# Interface edits in a nanobody designed against a DUF465 domain-containing protein

The starting design is a 123-residue nanobody (VHH) that sits against a mostly helical surface of a DUF465 domain-containing protein.

Target sequence: MKTKDCNKKIKYMFPEYRDLIVQLREENPYFARLFEEHSELDKQISQLELDPVNHINDDIDAIKRKKLKLKDEIYRMLKNSEADPLT

Starting design: QVQLQESGGGLVQAGSSLRLACAATGSMSNLLNMGWYRQAPGKQRGMVAIISNIGGTDYADSVKGRFTISRDNAKNTVYLQMNSLKPEDTATYYCHALFIRRRGGRLTVVNYWGQGTQVTVSS

A model of the two together, with the target as the first chain:
């Protein structure tokens, strides 16, 4: 899994699911919440990295870890929906 | 292709508990999530609880701490345990399932709904 400083939107990280992600954001409150949460964390990281003197580096790292967990959750749900359901 | 059948609704007094069940029949391949929605007269249908295909859950703020969603994969059944019921929980409760379908080279969502089960909570 990769974290990059530039354009980190979920749809660009999973190009094979691009159209599906658009549908899920509109139709599924669970996915919509996950995508909104990821986007908000990305915004927070960008703001903190522009002015780090006001924040502790450990706070930035915690936000990055939460963002990564959200990305992993989204990917696992999409991957499992293409295979037989895990029990 | 998938059918959802709710059960467990009824009339109970405030403070009581109920357990709803949603039995799914048909192919469960490509399931993304299942959940419960409710609609009271004169209100829009709203999300109550969702459980994803990997076990993640989400709840409406009004039911957090009182309601629990769970899934029994062996029975293809999703449950909603409703504790500390209030009159404002009175509604028709609908089971919902969301699947992914590939049509040609494109993935799309498909939704299935149950017919609903009535829950009435008297004061």
């Amino acid at each position: 899994m990769k974290t990059k400083d530039c354009n980190k939107k979920i749809k660009y990280m999973f190009p094979e699911y691009r159209d599906l992600i658009v549908q899920l954001r509109e139709e599924n409150p669970y996915f919509a919440r996950l995508f909104e949460e990821h986007s908000e964390l990305d915004k927070q990281i960008s703001q903190l990295e522009l002015d780090p003197v006001n924040h502790i580096n450990d706070d930035i790292d915690a936000i990055k870890r939460k963002k990564l967990k959200l990305k992993d959750e989204i990917y696992r749900m999409l991957k499992n929906s293409e295979a037989d359901p895990l029990t | 292709q998938v059918q959802l059948q709710e059960s467990g609704g009824g009339l109970v007094q405030a403070g009581s508990s109920l357990r709803l069940a949603c039995a799914a029949t048909g192919s469960m391949s490509n399931l993304l999530n299942m959940g419960w929605y409710r609609q009271a007269p004169g209100k829009q249908r709203g999300m109550v609880a969702i459980i994803s295909n990997i076990g993640g859950t989400d709840y409406a703020d009004s039911v957090k701490g009182r309601f629990t969603i769970s899934r029994d994969n062996a029975k293809n059944t999703v449950y909603l345990q409703m504790n500390s019921l209030k009159p404002e929980d009175t509604a028709t409760y609908y089971c919902h399932a969301l699947f992914i379908r590939r049509r040609g080279g494109r993935l799309t969502v498909v939704n299935y709904w149950g017919q609903g089960t009535q829950v009435t909570v008297s004061s």

Residues are numbered sequentially along each chain, without an antibody numbering scheme. All structures and outcomes here come from computation, and none has been measured in an assay.

In CDR1, L32 rests against target L24, F31 and M77, while N33 hydrogen-bonds to target N28. CDR2 covers target P29, Y30 and the helix from E73 to N80, and its D58 forms a salt bridge with target R33. CDR3 runs across target Y17, L20, Q23, L24 and E27 and reaches E82. Each trial is compared with the parent sequence, the best design up to that point, and edits carry forward only where stated.

Trial 1. Once S29W is in the sequence, predicted affinity is about the same. This CDR1 position gives up a hydrogen bond to target D84 and lays its new ring against P85, while binder L98 picks up target L24. Polar and nonpolar contacts seem to serve about equally at this target loop.

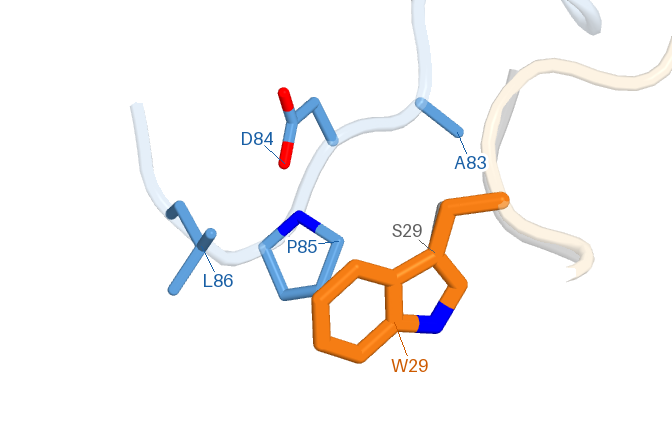
S29W beside target D84 and P85, with the old side chain in gray, the new one in orange and target residues in blue, as in all close-ups. Each close-up shows one of several predicted models, with close polar atoms joined by dashes; the discussion ignores those that don't recur across predictions.

Trial 2. The edit N30G produces no appreciable change in predicted binding. The CDR1 asparagine hydrogen-bonds to the backbone of target S81, which glycine only grazes. That bond apparently contributes little, perhaps because water can replace it.

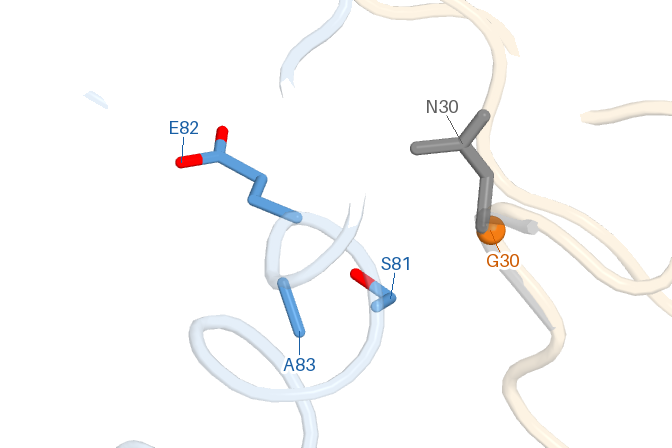
N30G with target S81, E82 and A83.

Trial 3. For N53F, the binding outlook is likely neutral. In CDR2, a hydrogen bond to the backbone of target M77 gives way to ring packing against R76, M77 and N80. Binder N30 and L31 gain hydrogen bonds to target N80, but binder S52 and I54 lose M77, and the salt bridge from binder R102 to target E82 breaks. The gains and losses plausibly cancel.

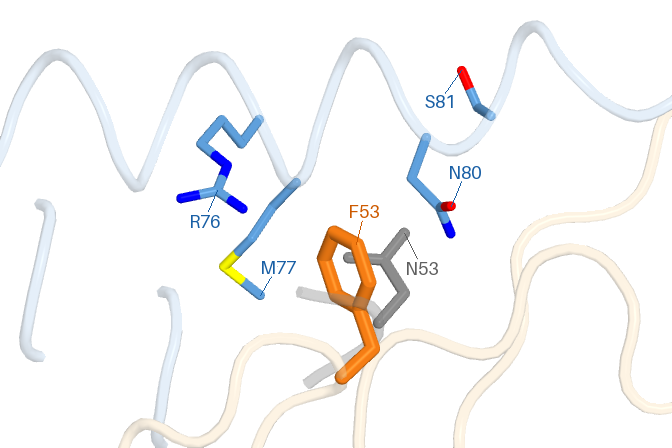
N53F with target R76, M77, N80 and S81.

Trial 4. With I54R, the predicted affinity for the target falls. The CDR2 isoleucine lies against target E73, R76, M77 and N80, whereas the variant cannot be placed reliably. Arginine might pair with E73, but it probably sacrifices compact nonpolar packing and brings positive charge close to R76.

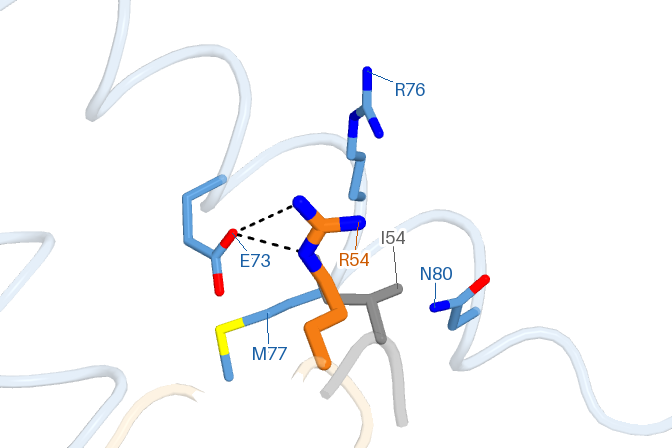
I54R with target E73, R76, M77 and N80.

Trial 5. Once S52R+L98I+I100W is in the sequence, predicted affinity is far lower. In the parent sequence, S52 of CDR2 fits against target Y30 and M77. In CDR3, L98 meets target N28 and I100 meets L20 and S81. The variant has no dependable pose. Crowding by arginine or tryptophan is a reasonable guess, but no single edit can be blamed.

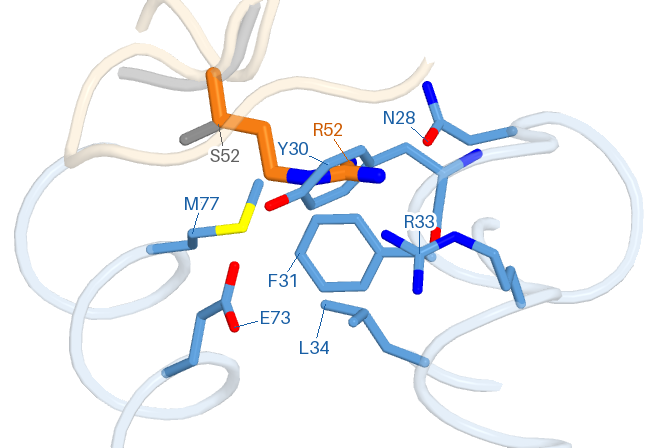
S52R, laid onto the parent pose, with target residues including Y30, F31 and M77.

Trial 6. The edit N30L leaves predicted binding essentially unchanged. Leucine replaces the hydrogen bond to target S81 with packing against S81 and E82, while binder L32 loses target M77 and binder I100 loses S81. Since glycine is also tolerated, binder position 30 appears undemanding.

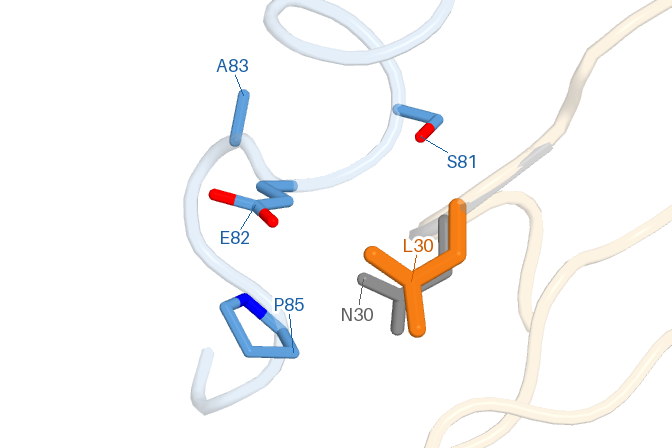
N30L with target S81, E82, A83 and P85.

Trial 7. For S29D+D58E+T108H, the binding outlook is likely negative. Beforehand, binder S29 bonds to target D84, binder D58 meets target Y30 and pairs with R33, and T108 in CDR3 brushes target L20 and Q23. The variant's placement is uncertain. Aspartate may repel D84, and the longer glutamate may fit R33 poorly, but the edits are not separated.

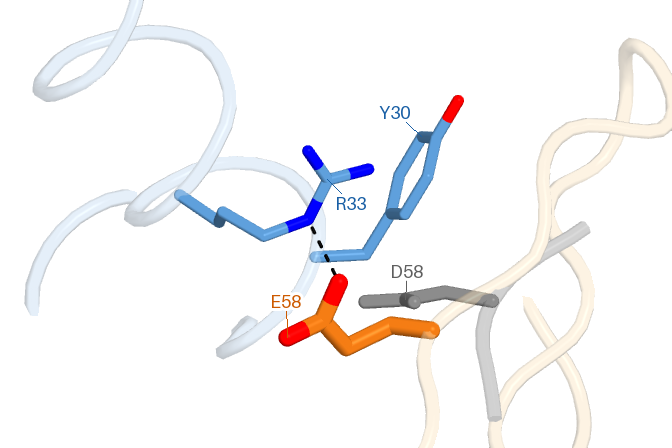
D58E with target Y30 and R33.

Trial 8. With I50W, predicted affinity stays about where it was. The CDR2 isoleucine contacts target P29 and Y30, and tryptophan keeps only Y30. Binder N53 gains packing with target M77, but binder N33 loses its bond to target N28, binder S52 loses Y30, and D58 packs less against R33. The extra bulk seems to shuffle contacts without benefit.

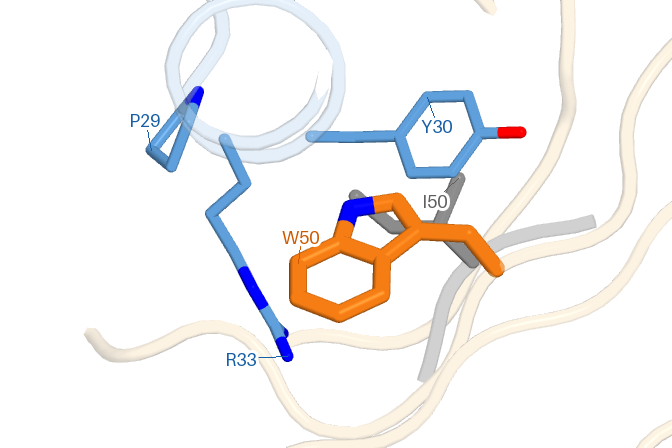
I50W with target P29, Y30 and R33.

Trial 9. Once I54K is in the sequence, predicted affinity is far lower. No reliable pose replaces the one in which isoleucine meets target E73, R76, M77 and N80. Together with I54R, this suggests that the site prefers a nonpolar side chain to a long cationic one, despite the nearby E73.

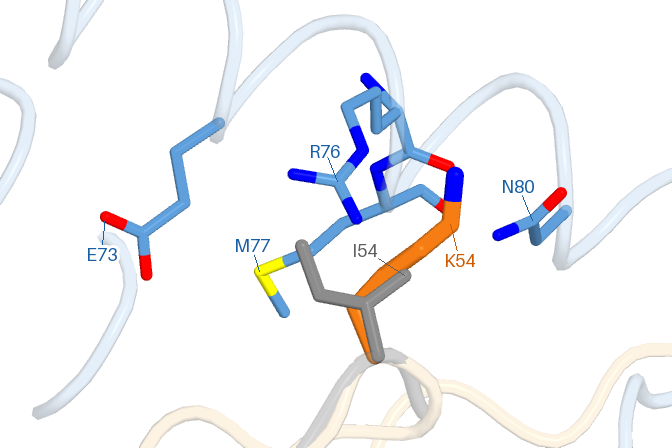
I54K, laid onto the parent pose, with target E73, R76, M77 and N80.

Trial 10. The edit L98D brings a decline in predicted binding. The CDR3 leucine rests against target N28, close to L24, and the aspartate variant yields no trustworthy arrangement. A carboxylate would probably shed water here without finding a compensating charge.

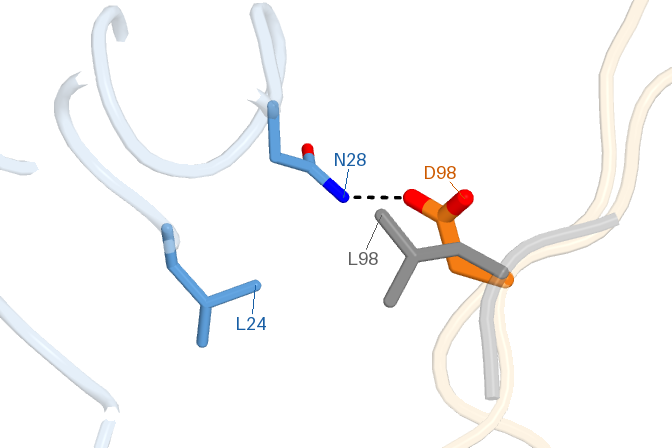
L98D with target L24 and N28.

Trial 11. For N30G+L32F+L107R, the binding outlook is likely positive. Binder F32 keeps the leucine's contacts with target L24, F31 and M77 and extends to L78. In CDR3, R107 retains packing with target Y17 and L20 and the backbone hydrogen bond to Q23. It also bonds to the backbone of target E16 and turns the E82 contact into a salt bridge. Binder G30 only skims target S81 and A83, while binder L98 gains target L24 and binder N111 bonds to target E27. As N30G alone is neutral, fuller nonpolar packing, the arginine's polar contacts, or both may be responsible. All three edits enter the parent sequence.

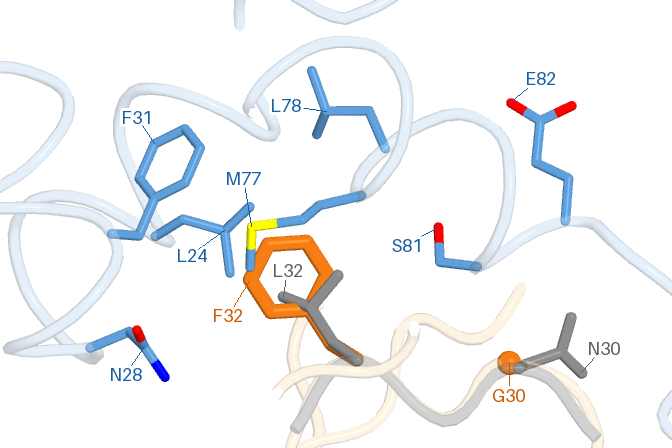
L32F and N30G with target residues including L24, F31, M77, L78 and S81.

Trial 12. With F32A, predicted affinity falls. Alanine abandons the ring's packing against target L24, F31, M77 and L78, making only glancing contact with N28 and M77. Binder L98 shifts from target L24 to E27, binder I50 loses target Y30, and binder N53 loses its bond to M77. A large side chain here appears to fill the nonpolar patch and steady neighboring contacts.

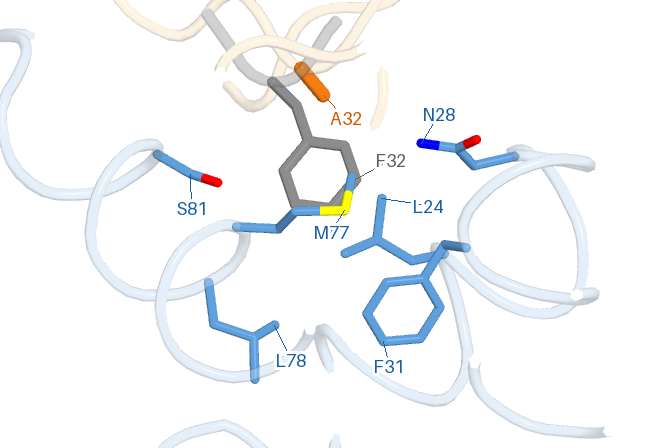
F32A with target residues including L24, F31, M77 and L78.

Trial 13. Once V109P is in the sequence, predicted affinity is higher. This CDR3 position keeps its packing with target Q23, L24 and E27 and adds L20. Its backbone hydrogen bond to Q23 disappears, as do the bonds from binder R107 to Q23 and from binder N111 to E27. A closer fit to the helix, or a loop stiffened by proline, may outweigh those losses. V109P joins the parent sequence.

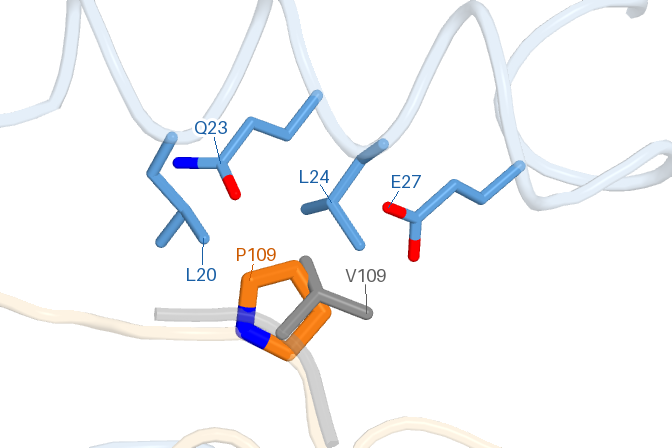
V109P with target L20, Q23, L24 and E27.

Trial 14. The edit M28L makes little difference to predicted binding. The CDR1 methionine has no persistent target contact, and leucine merely brushes target P85, so the position seems peripheral. Binder P109 loses target L24 at no evident cost.

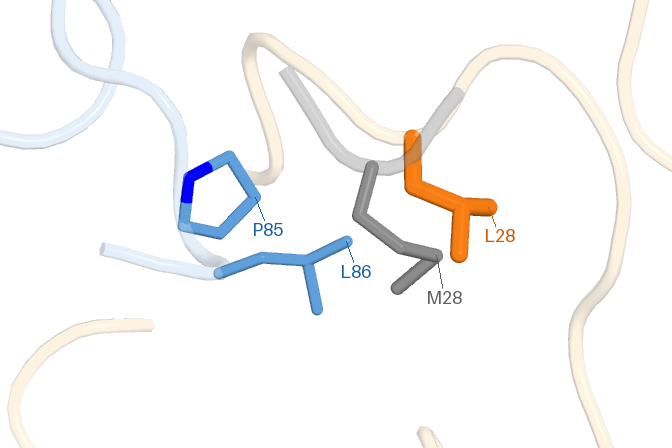
M28L with target P85 and L86.

Trial 15. For G56R, the binding outlook is likely neutral. The CDR2 glycine hardly reaches target Y30 and E73, whereas arginine lies against target L34 and forms salt bridges with E37 and E73. Binder D58 loses packing with target R33. The contacts do not explain the lack of gain, though exposed salt bridges often contribute little.

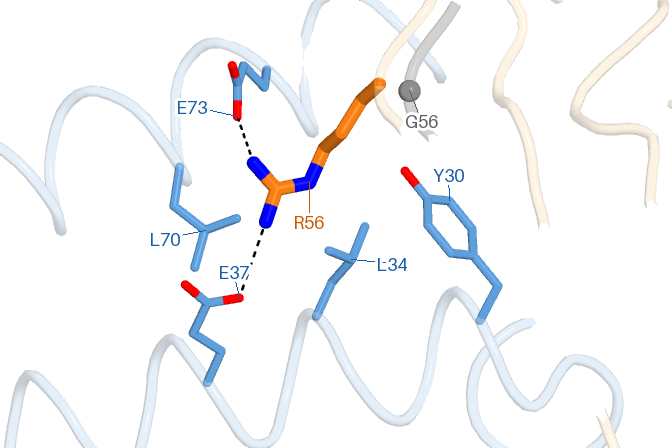
G56R with target residues including Y30, L34, E37 and E73.

Trial 16. With F32V+L98A+R106H, predicted affinity falls. Binder V32 only grazes target N28, M77 and S81, leaving the patch that phenylalanine fills. Binder A98 loses target L24 and keeps just a light touch on N28. In CDR3, H106 loses the arginine's faint contact with target Q23, and binder R102 no longer pairs with target E82. Lost nonpolar packing would agree with F32A, although the individual effects are not isolated.

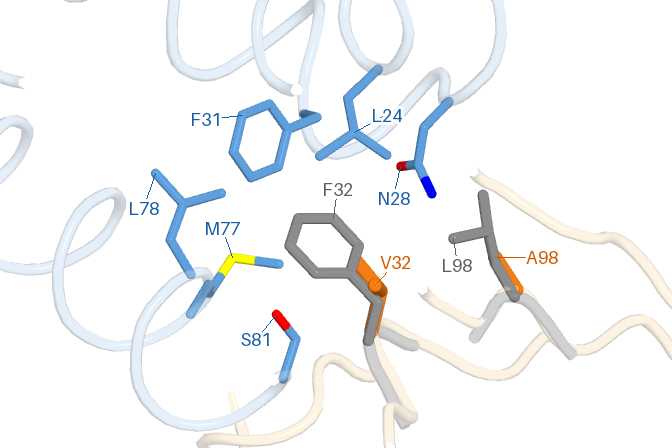
F32V and L98A with target residues including L24, N28, F31 and M77.

Trial 17. Once N33S is in the sequence, predicted affinity is higher. Serine preserves the CDR1 hydrogen bond to target N28 with a shorter side chain. Binder F32 gains N28 and loses target L78, while binder L98 loses N28. The smaller residue may let CDR1 settle more closely, though the contacts alone do not establish why. N33S is retained.

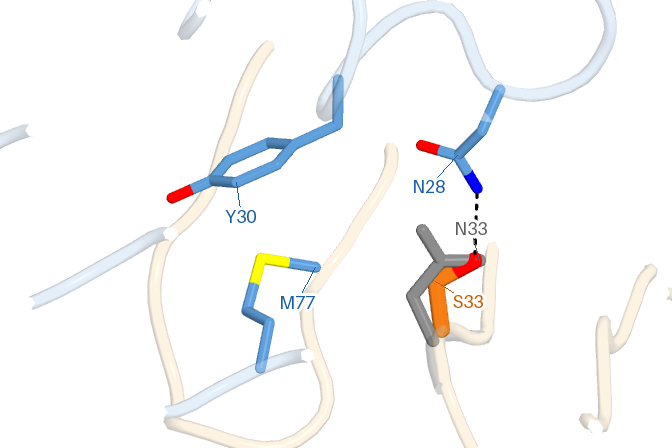
N33S with target N28, Y30 and M77.

The best design overall carries N30G+L32F+N33S+L107R+V109P. It is predicted to bind far better than the starting design, and its interface is modelled with moderate confidence.

Final design: QVQLQESGGGLVQAGSSLRLACAATGSMSGLFSMGWYRQAPGKQRGMVAIISNIGGTDYADSVKGRFTISRDNAKNTVYLQMNSLKPEDTATYYCHALFIRRRGGRRTPVNYWGQGTQVTVSS

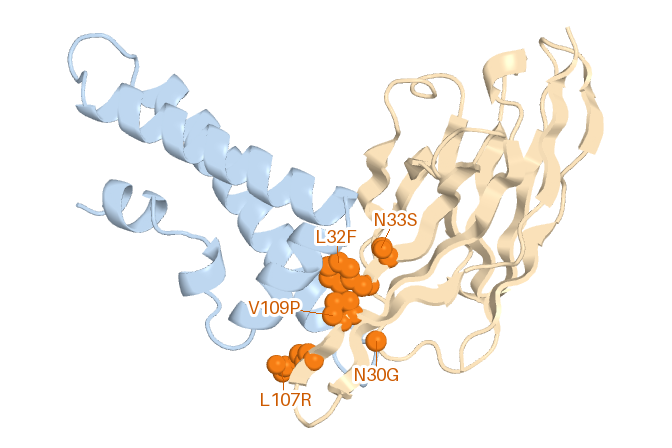
The final complex, with the target in pale blue, the binder in pale orange and side chains that differ from the start as orange spheres.

The predictions favor a binder that covers this target's nonpolar surface closely. Binder position 32 needs a large hydrophobic side chain, such as phenylalanine, against target L24, F31 and M77. Around it, binder L98, I100 and P109 cover target L20 and L24, with proline preferred to valine at 109. Binder I54 supplies nonpolar packing along target E73, R76 and M77, and binder I50 and S52 meet target Y30.

Among polar contacts, the predictions favor a small hydrogen-bonding residue at binder position 33, facing target N28. The best design also keeps D58 paired with target R33 and has R107 reaching the backbone of target E16, although neither is tested alone. Binder positions 28, 29, 30, 50, 53 and 56 tolerate the single edits tried without predicted gain, so extra bulk or salt bridges are not enough in themselves. The clearest changes to avoid are a small side chain at binder position 32, arginine or lysine at 54, and aspartate at 98.